Engineer: The target is a ferredoxin from Clostridium, possibly a single domain of it. The site is an exposed strand and the helices beside it, and the binder is a nanobody.

Target sequence: MKSSIKVINLNNKKVISNIRSALANKNGIIACEIKATQGTIDVIYDEHYIKEEEILDTIENLGYSTI

Starting nanobody: QVQLQESGGGSVQPGGSLTLSCAASGYIYEIIDMGWFRQAPGKENEGVAAIGTDTGSTTYADSVKGRFTISRDNAKDTVYLRMNSLKPEDTAIYYCASDEYDPSGDIWFFYWGQGTQVTVSS

Folding the sequences together gives this model.
């Protein structure tokens, strides 16, 4: 599965690093593509282990807003 | 999409040695760093070792310095982790990881392998 998630203020290296680390701790995340200028994160994941809602929750629990 | 394939895990006695391999395949724009993370039972992921693709610079966690060596075969997009003097606390699932950056689009690419088990026990 692939999901594209818009994240406010994604143009910060610390924000990118925090999101990378949080997603790395989740079972089922295969790859992550962070387009800092576009403010989007594309996530490739195994839908048998994780759903888009948990991915969104992970980012929001770090304190970042998703659209 | 890049795929990372780990191999070389297994069981050894304390003081033993293992060498892990990680082969990258698929579509690769530019690989900035490759490295290894590990997750021991009940612990968060710990960075173990990393090597830069362009510079050959290496970094190690303090817990493995002097015992583990990371190296790379540029021709084969393969990274190795030679683990010597293994201890029970090195028991973990070891994950290969790759970080890429495309400056033309300001895009970061992060990839993870599926992991290989290393067990150190008497």
């Amino acid at each position: 599965m692939k999901s594209s998630i818009k994240v406010i203020n994604l143009n910060n290296k610390k924000v990118i690093s925090n999101i990378r680390s949080a997603l790395a701790n989740k079972n089922g995340i295969i790859a992550c593509e962070i387009k800092a200028t576009q403010g989007t994160i594309d996530v490739i994941y195994d839908e048998h282990y994780i759903k888009e809602e948990e991915i969104l929750d992970t980012i929001e629990n770090l304190g970042y807003s998703t659209i | 999409q890049v795929q990372l394939q780990e191999s070389g895990g297994g069981s050894v006695q304390p003081g033993g040695s293992l060498t892990l391999s990680c082969a990258a395949s698929g579509y690769i724009y530019e690989i900035i760093d490759m490295g290894w993370f590990r997750q021991a039972p009940g612990k968060e992921n710990e960075g173990v070792a990393a090597i830069g693709t362009d510079t050959g610079s290496t970094t190690y966690a303090d817990s493995v310095k002097g015992r583990f060596t990371i190296s790379r075969d540029n021709a084969k997009d393969t990274v190795y982790l030679r683990m010597n003097s293994l201890k029970p606390e090195d028991t973990a699932i070891y994950y290969c990881a790759s970080d890429e950056y495309d400056p033309s689009g300001d895009i970061w690419f992060f990839y993870w392998g599926q992991g290989t088990q290393v067990t150190v026990s008497s």

How do the two meet?

Analyst: All structures and outcomes here are computed rather than measured. Numbering is sequential along each chain and follows no antibody scheme.

The binder's CDR3 runs alongside the target strand. Its Asp106, Trp108 and Phe110, followed by framework Trp112, form backbone hydrogen bonds with target Ala36, Ile34, Cys32 and Ile30, respectively. Binder Asp99 makes a salt bridge with target Arg20.

Engineer: What does the CDR3 edit Trp108Tyr do?

Analyst: Predicted binding is improved, and this variant becomes the baseline. Tryptophan lies against target Lys13 and Ile16. Tyrosine gives up Lys13 but keeps Ile16 and the backbone bond to target Ile34, which suggests that a smaller aromatic ring is enough to cover this hydrophobic spot.

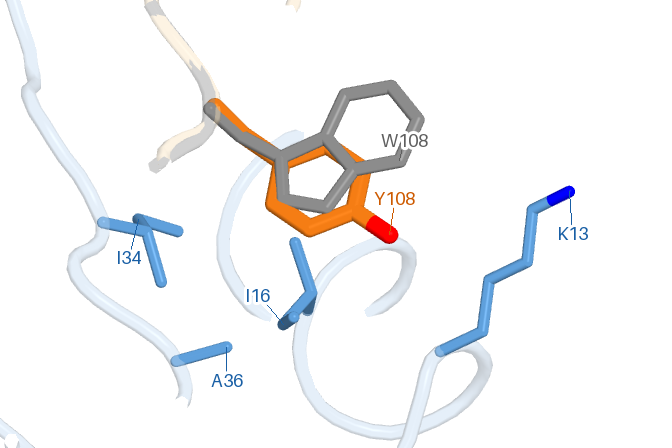
Trp108Tyr, with the old side chain in gray, the new one in orange, and target Lys13, Ile16, Ile34 and Ala36 in blue. The close-ups each come from a single predicted structure, whose polar contacts are dashed; a bond that most other predictions lack is treated as absent in the text.

Engineer: What about Asp99Trp with Tyr111Val, both in CDR3?

Analyst: That variant is far inferior by the score, and it has no reliable placement on the target. It removes the charge that pairs with target Arg20 and the ring that rests on target Ala31. The lost salt bridge is a plausible cause, though the edits are not separated.

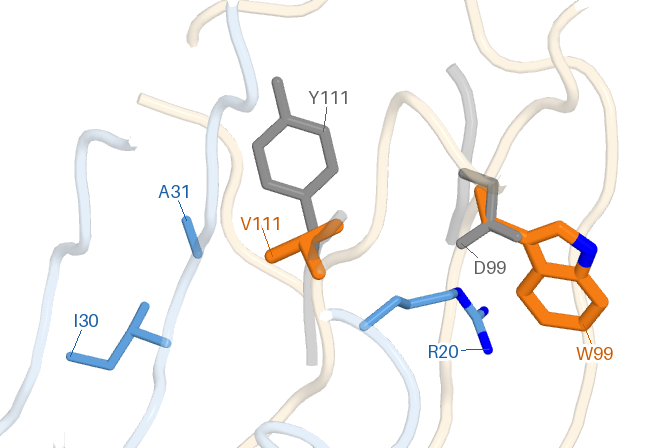
Asp99Trp and Tyr111Val, with target Arg20, Ile30 and Ala31.

Engineer: And Gly105Ala, Asp106Asn and Ile107Ala, in the middle of that loop?

Analyst: Predicted binding is greatly reduced, and the bound arrangement is uncertain. In the baseline, Gly105 grazes target Thr37, Asp106 hydrogen-bonds to it, and Ile107 leans on target Lys35. Losing glycine's flexibility, aspartate's charge or isoleucine's bulk could each matter.

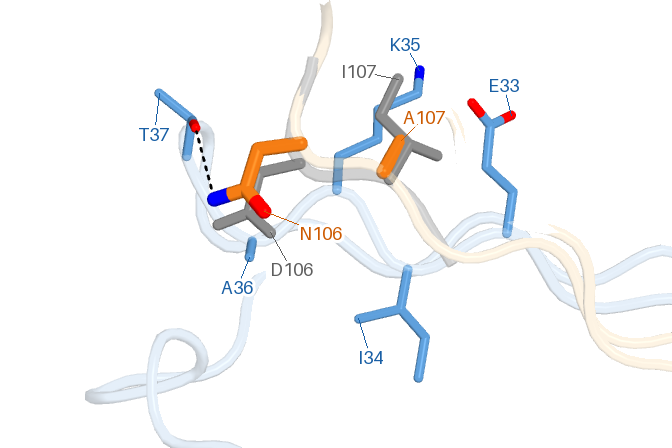
Asp106Asn and Ile107Ala, with target Glu33 through Thr37.

Engineer: Further along CDR3, how do Phe109Ile, Phe110Asp and Tyr111Leu fare?

Analyst: The result is far inferior by the score, with no dependable pose. Baseline Phe110 sits among target Ile16, Arg20, Cys32 and Ile34, while its neighbors cover target Glu33 and Ala31. Burying a carboxylate in that largely hydrophobic patch is probably costly, but all three rings disappear together.

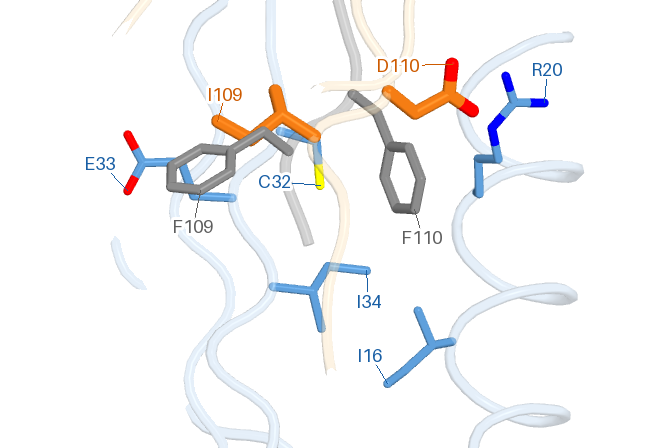
Phe110Asp and Phe109Ile, with target Ile16, Arg20, Cys32, Glu33 and Ile34.

Engineer: Suppose the loop takes Asp106Val, Tyr108Trp and Phe109Glu.

Analyst: Predicted binding is sharply reduced, and no clear complex emerges. Tryptophan at 108 is already known to fit the starting design. Valine cannot replace aspartate's hydrogen bond to target Thr37, and glutamate puts a negative charge where Phe109 meets target Glu33, so repulsion may contribute.

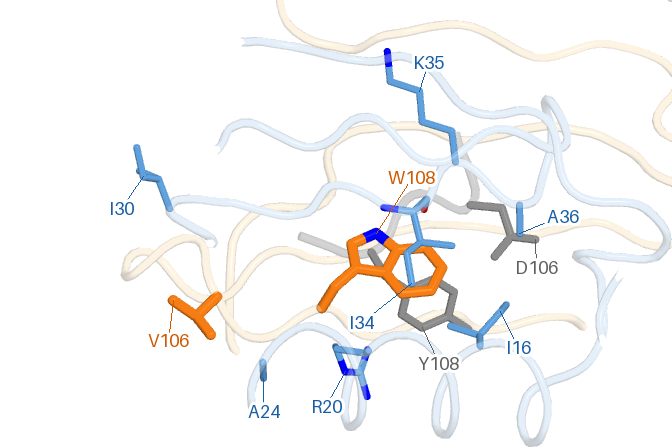
Tyr108Trp and Asp106Val, with target Ile16, Arg20, Ile34, Lys35 and Ala36.

Engineer: What happens with Ala97Trp alone, at the base of CDR3?

Analyst: By the score it is far inferior. Alanine has no consistent target contact, and the variant cannot be placed with confidence. Tryptophan adds considerable bulk, but the contacts do not explain the result.

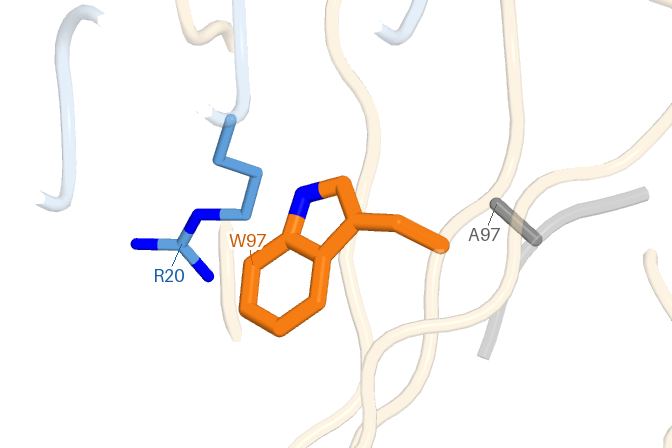
Ala97Trp, with target Arg20.

Engineer: And Asp106Glu alone?

Analyst: Predicted binding is reduced, so the baseline still carries only Trp108Tyr. The backbone bond to target Ala36 survives, but the hydrogen bond to target Thr37 gives way to simple packing. Since the charge is the same, the longer side chain seems to suit this end of the strand less well.

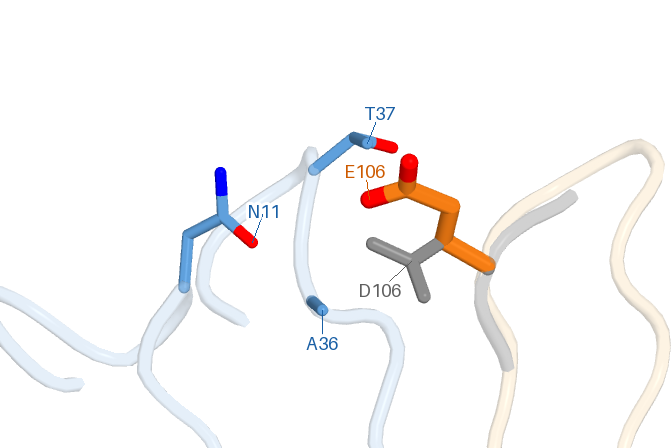
Asp106Glu, with target Asn11, Ala36 and Thr37.

Engineer: What comes of Asp54Gly in CDR2 with Tyr111Ala in CDR3?

Analyst: This variant is superior by the score, and both edits enter the baseline. Position 54 has no stable contact before or after. Tyr111 rests on target Ala31, whereas alanine only brushes Ile30 and Ala31.

Elsewhere, binder Tyr29 gains a hydrogen bond to target Glu33, Phe109 reaches target Ala31, and Trp112 reaches target Ile30, while Phe110 loses its packing against target Cys32. The smaller side chain may let the binder settle differently, although neither edit can take sole credit.

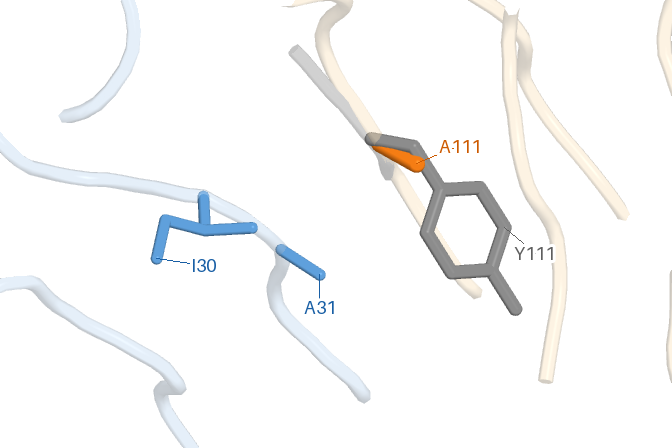
Tyr111Ala, with target Ile30 and Ala31.

Engineer: How about Tyr29Phe in CDR1 with Gly54Ile?

Analyst: Predicted binding is greatly reduced. Phenylalanine lacks tyrosine's hydroxyl, and the hydrogen bond to target Glu33 vanishes with no lasting contact in its place. That is the likely cause, though Ile54, which does not engage the target, might affect the shape of CDR2.

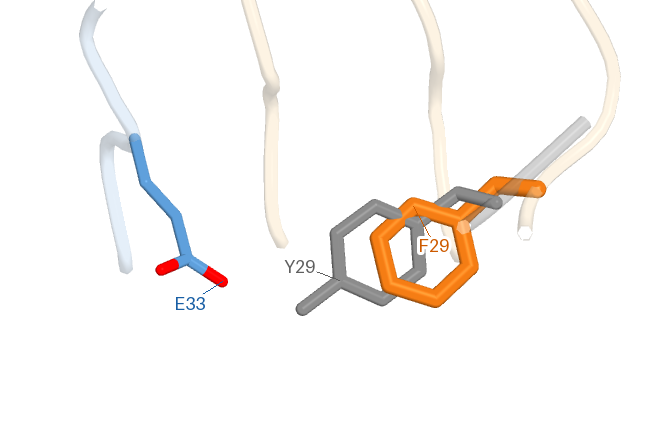
Tyr29Phe, with target Glu33.

Engineer: Back in CDR3, what do Asp106Phe and Tyr108Asp give?

Analyst: A variant far inferior by the score, whose position on the target is unresolved. In the baseline, these residues make backbone bonds to target Ala36 and Ile34, and Tyr108 covers target Ile16. Aspartate is a poor partner for that hydrophobic side chain, and phenylalanine may be too large beside Ala36.

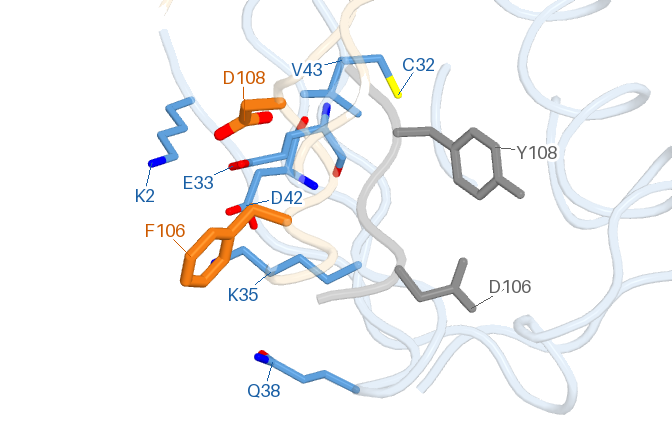
Tyr108Asp and Asp106Phe, with target residues including Cys32, Glu33, Lys35 and Gln38.

Engineer: What if the binder's CDR1 takes Asp33Glu, along with Ala97Trp and Asp106Thr in CDR3?

Analyst: Predicted binding is greatly improved, and all three are carried forward. Locally, little changes: binder residue 33 still has no regular contact, Trp97 skims target Arg20 as alanine does in the preceding baseline, and Thr106 keeps the backbone bond and packing with target Ala36.

The gains lie elsewhere, as binder Tyr29 now also presses against target Glu33 and framework Asn45 hydrogen-bonds to target Asn25. Threonine's preference for extended backbones may help, but no edit is isolated. Ala97Trp is harmful alone in an earlier baseline, so its effect apparently depends on its surroundings.

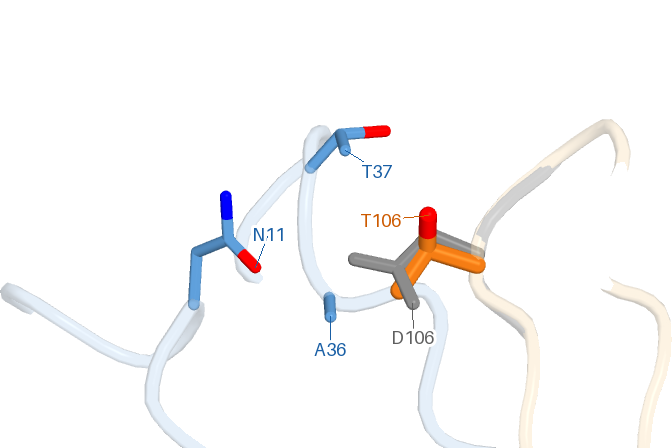
Asp106Thr, with target Asn11, Ala36 and Thr37.

Engineer: How does the loop respond to Tyr108Ala, Phe109Leu and Phe110Trp?

Analyst: The variant is far inferior by the score and lacks a trustworthy pose. Baseline Tyr108 and Phe110 share target Ile16, while Phe109 spans target Ala31 and Glu33. Alanine probably leaves a gap, leucine offers no flat face, and tryptophan may overfill the space by target Arg20 and Ile34.

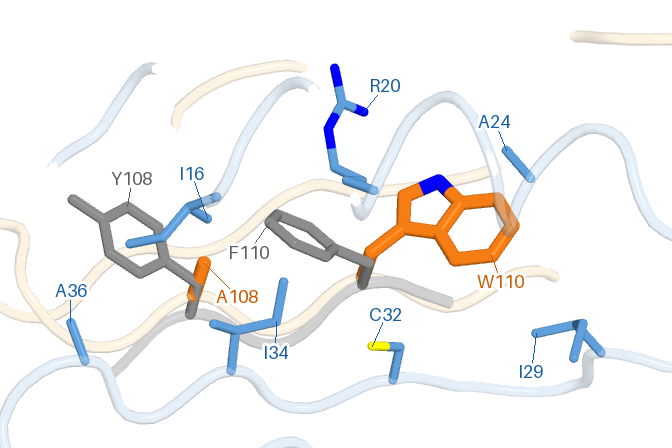
Phe110Trp and Tyr108Ala, with target Ile16, Arg20, Cys32 and Ile34.

Engineer: And Tyr29Phe with the reversions Thr106Asp and Ala111Tyr?

Analyst: Predicted binding is much reduced. Position 29 again loses its hold on target Glu33. Asp106 keeps the backbone bond to target Ala36 but packs against Thr37. Tyr111 regains target Ala31 and Phe110 regains target Cys32, while Phe109 loses target Ala31 and Trp112 loses its packing with target Ile30. This reverses the shifts that accompany Tyr111Ala, suggesting that size at 111 influences how its neighbors sit.

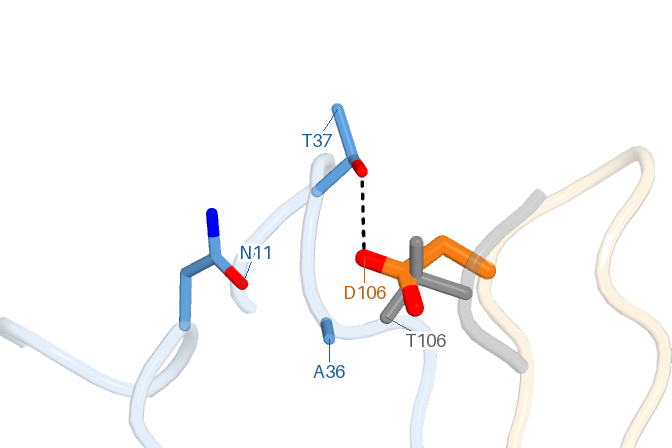
Thr106Asp, with target Asn11, Ala36 and Thr37.

Engineer: What about Asp99Phe, Gly105Trp and Ile107Val in CDR3?

Analyst: By the score, that combination is far inferior, and its binding geometry is uncertain. Phenylalanine cannot form the salt bridge to target Arg20, tryptophan adds bulk near target Thr37, and valine offers less surface to target Glu33 and Lys35. Both variants that remove Asp99 fare badly, which points to its charge without proving the case.

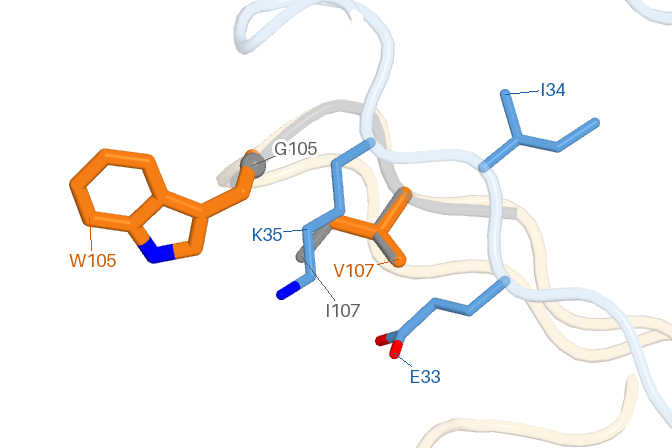
Ile107Val and Gly105Trp, with target Glu33, Ile34 and Lys35.

Engineer: What is the effect of Thr55Ile in CDR2 with Phe109Tyr in CDR3?

Analyst: Predicted binding is greatly reduced, and the baseline stands. Position 55 has no persistent contact either way, and tyrosine covers target Ala31 and Glu33 as phenylalanine does. Binder Tyr29 loses its packing against target Glu33, and Thr106 shifts its packing from target Ala36 to Thr37. These modest changes hardly explain so large a drop.

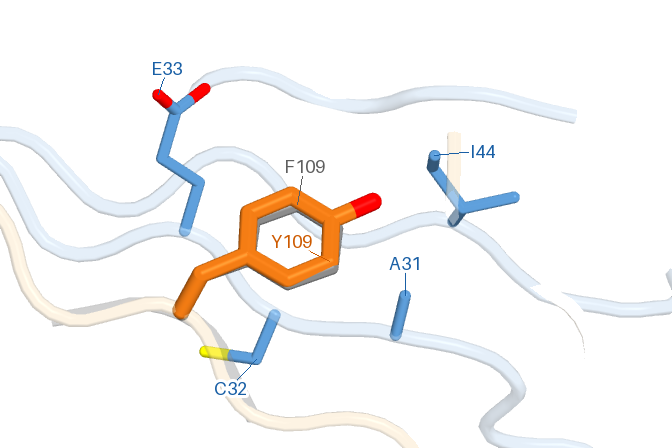
Phe109Tyr, with target Ala31, Cys32, Glu33 and Ile44.

Engineer: And Thr55Ile and Phe109Tyr together with Gly105Arg?

Analyst: This variant is superior to the baseline by the score, and all three edits are kept. Ile55 still does not engage the target, Tyr109 covers target Ala31 and Glu33, and Trp112 loses its packing with target Ile30.

Only Gly105Arg separates it from the previous variant, so arginine makes the difference in this background. Yet, like glycine, it only grazes target Thr37. An effect on loop shape or overall charge is possible, but the contacts give no answer.

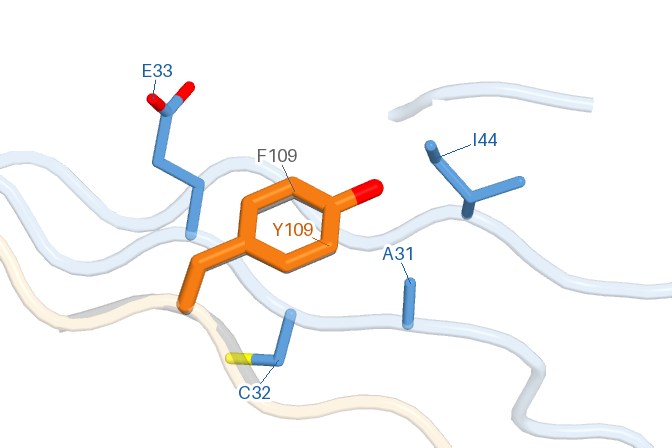
Phe109Tyr, with target Ala31, Cys32, Glu33 and Ile44.

Engineer: Which design is best overall?

Analyst: That last variant, which is far superior to the start by the score and has a confidently predicted interface. It carries Asp33Glu, Asp54Gly, Thr55Ile, Ala97Trp, Gly105Arg, Asp106Thr, Trp108Tyr, Phe109Tyr and Tyr111Ala.

Final nanobody: QVQLQESGGGSVQPGGSLTLSCAASGYIYEIIEMGWFRQAPGKENEGVAAIGTGIGSTTYADSVKGRFTISRDNAKDTVYLRMNSLKPEDTAIYYCWSDEYDPSRTIYYFAWGQGTQVTVSS

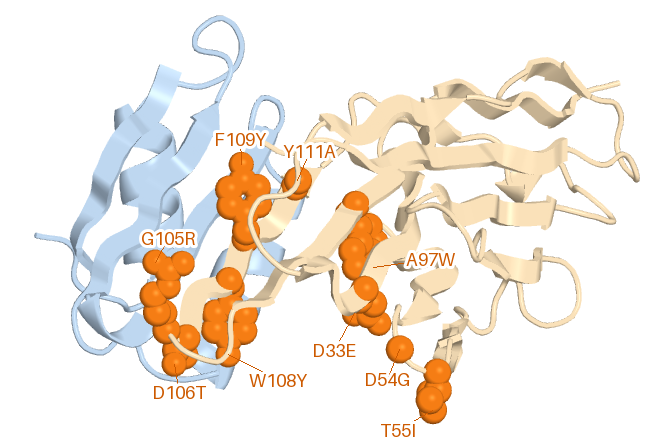
The final complex, with the target in pale blue, the binder in pale orange, and side chains that differ from the start as orange spheres.

Engineer: So what does this target want from a binder?

Analyst: The predictions favor a strand that pairs with the target's backbone through binder positions 106, 108, 110 and 112. Along it, they favor a compact residue such as threonine at 106, isoleucine at 107 against target Glu33 and Lys35, and an aromatic ring at 109. Binder Tyr108 and Phe110 cover the hydrophobic patch around target Ile16, and Trp112 covers target Ala24 and Ile29, with a small residue beside it at 111.

They also favor polar partners for the target's charges: Asp99 for target Arg20, and the Tyr29 hydroxyl for target Glu33. Variants that remove those partners, put acids at 108 through 110, or lengthen 106 to glutamate have reduced predicted binding. Most of that evidence comes from combined edits, and positions 97 and 105 suggest that an edit is best judged in the sequence that will carry it.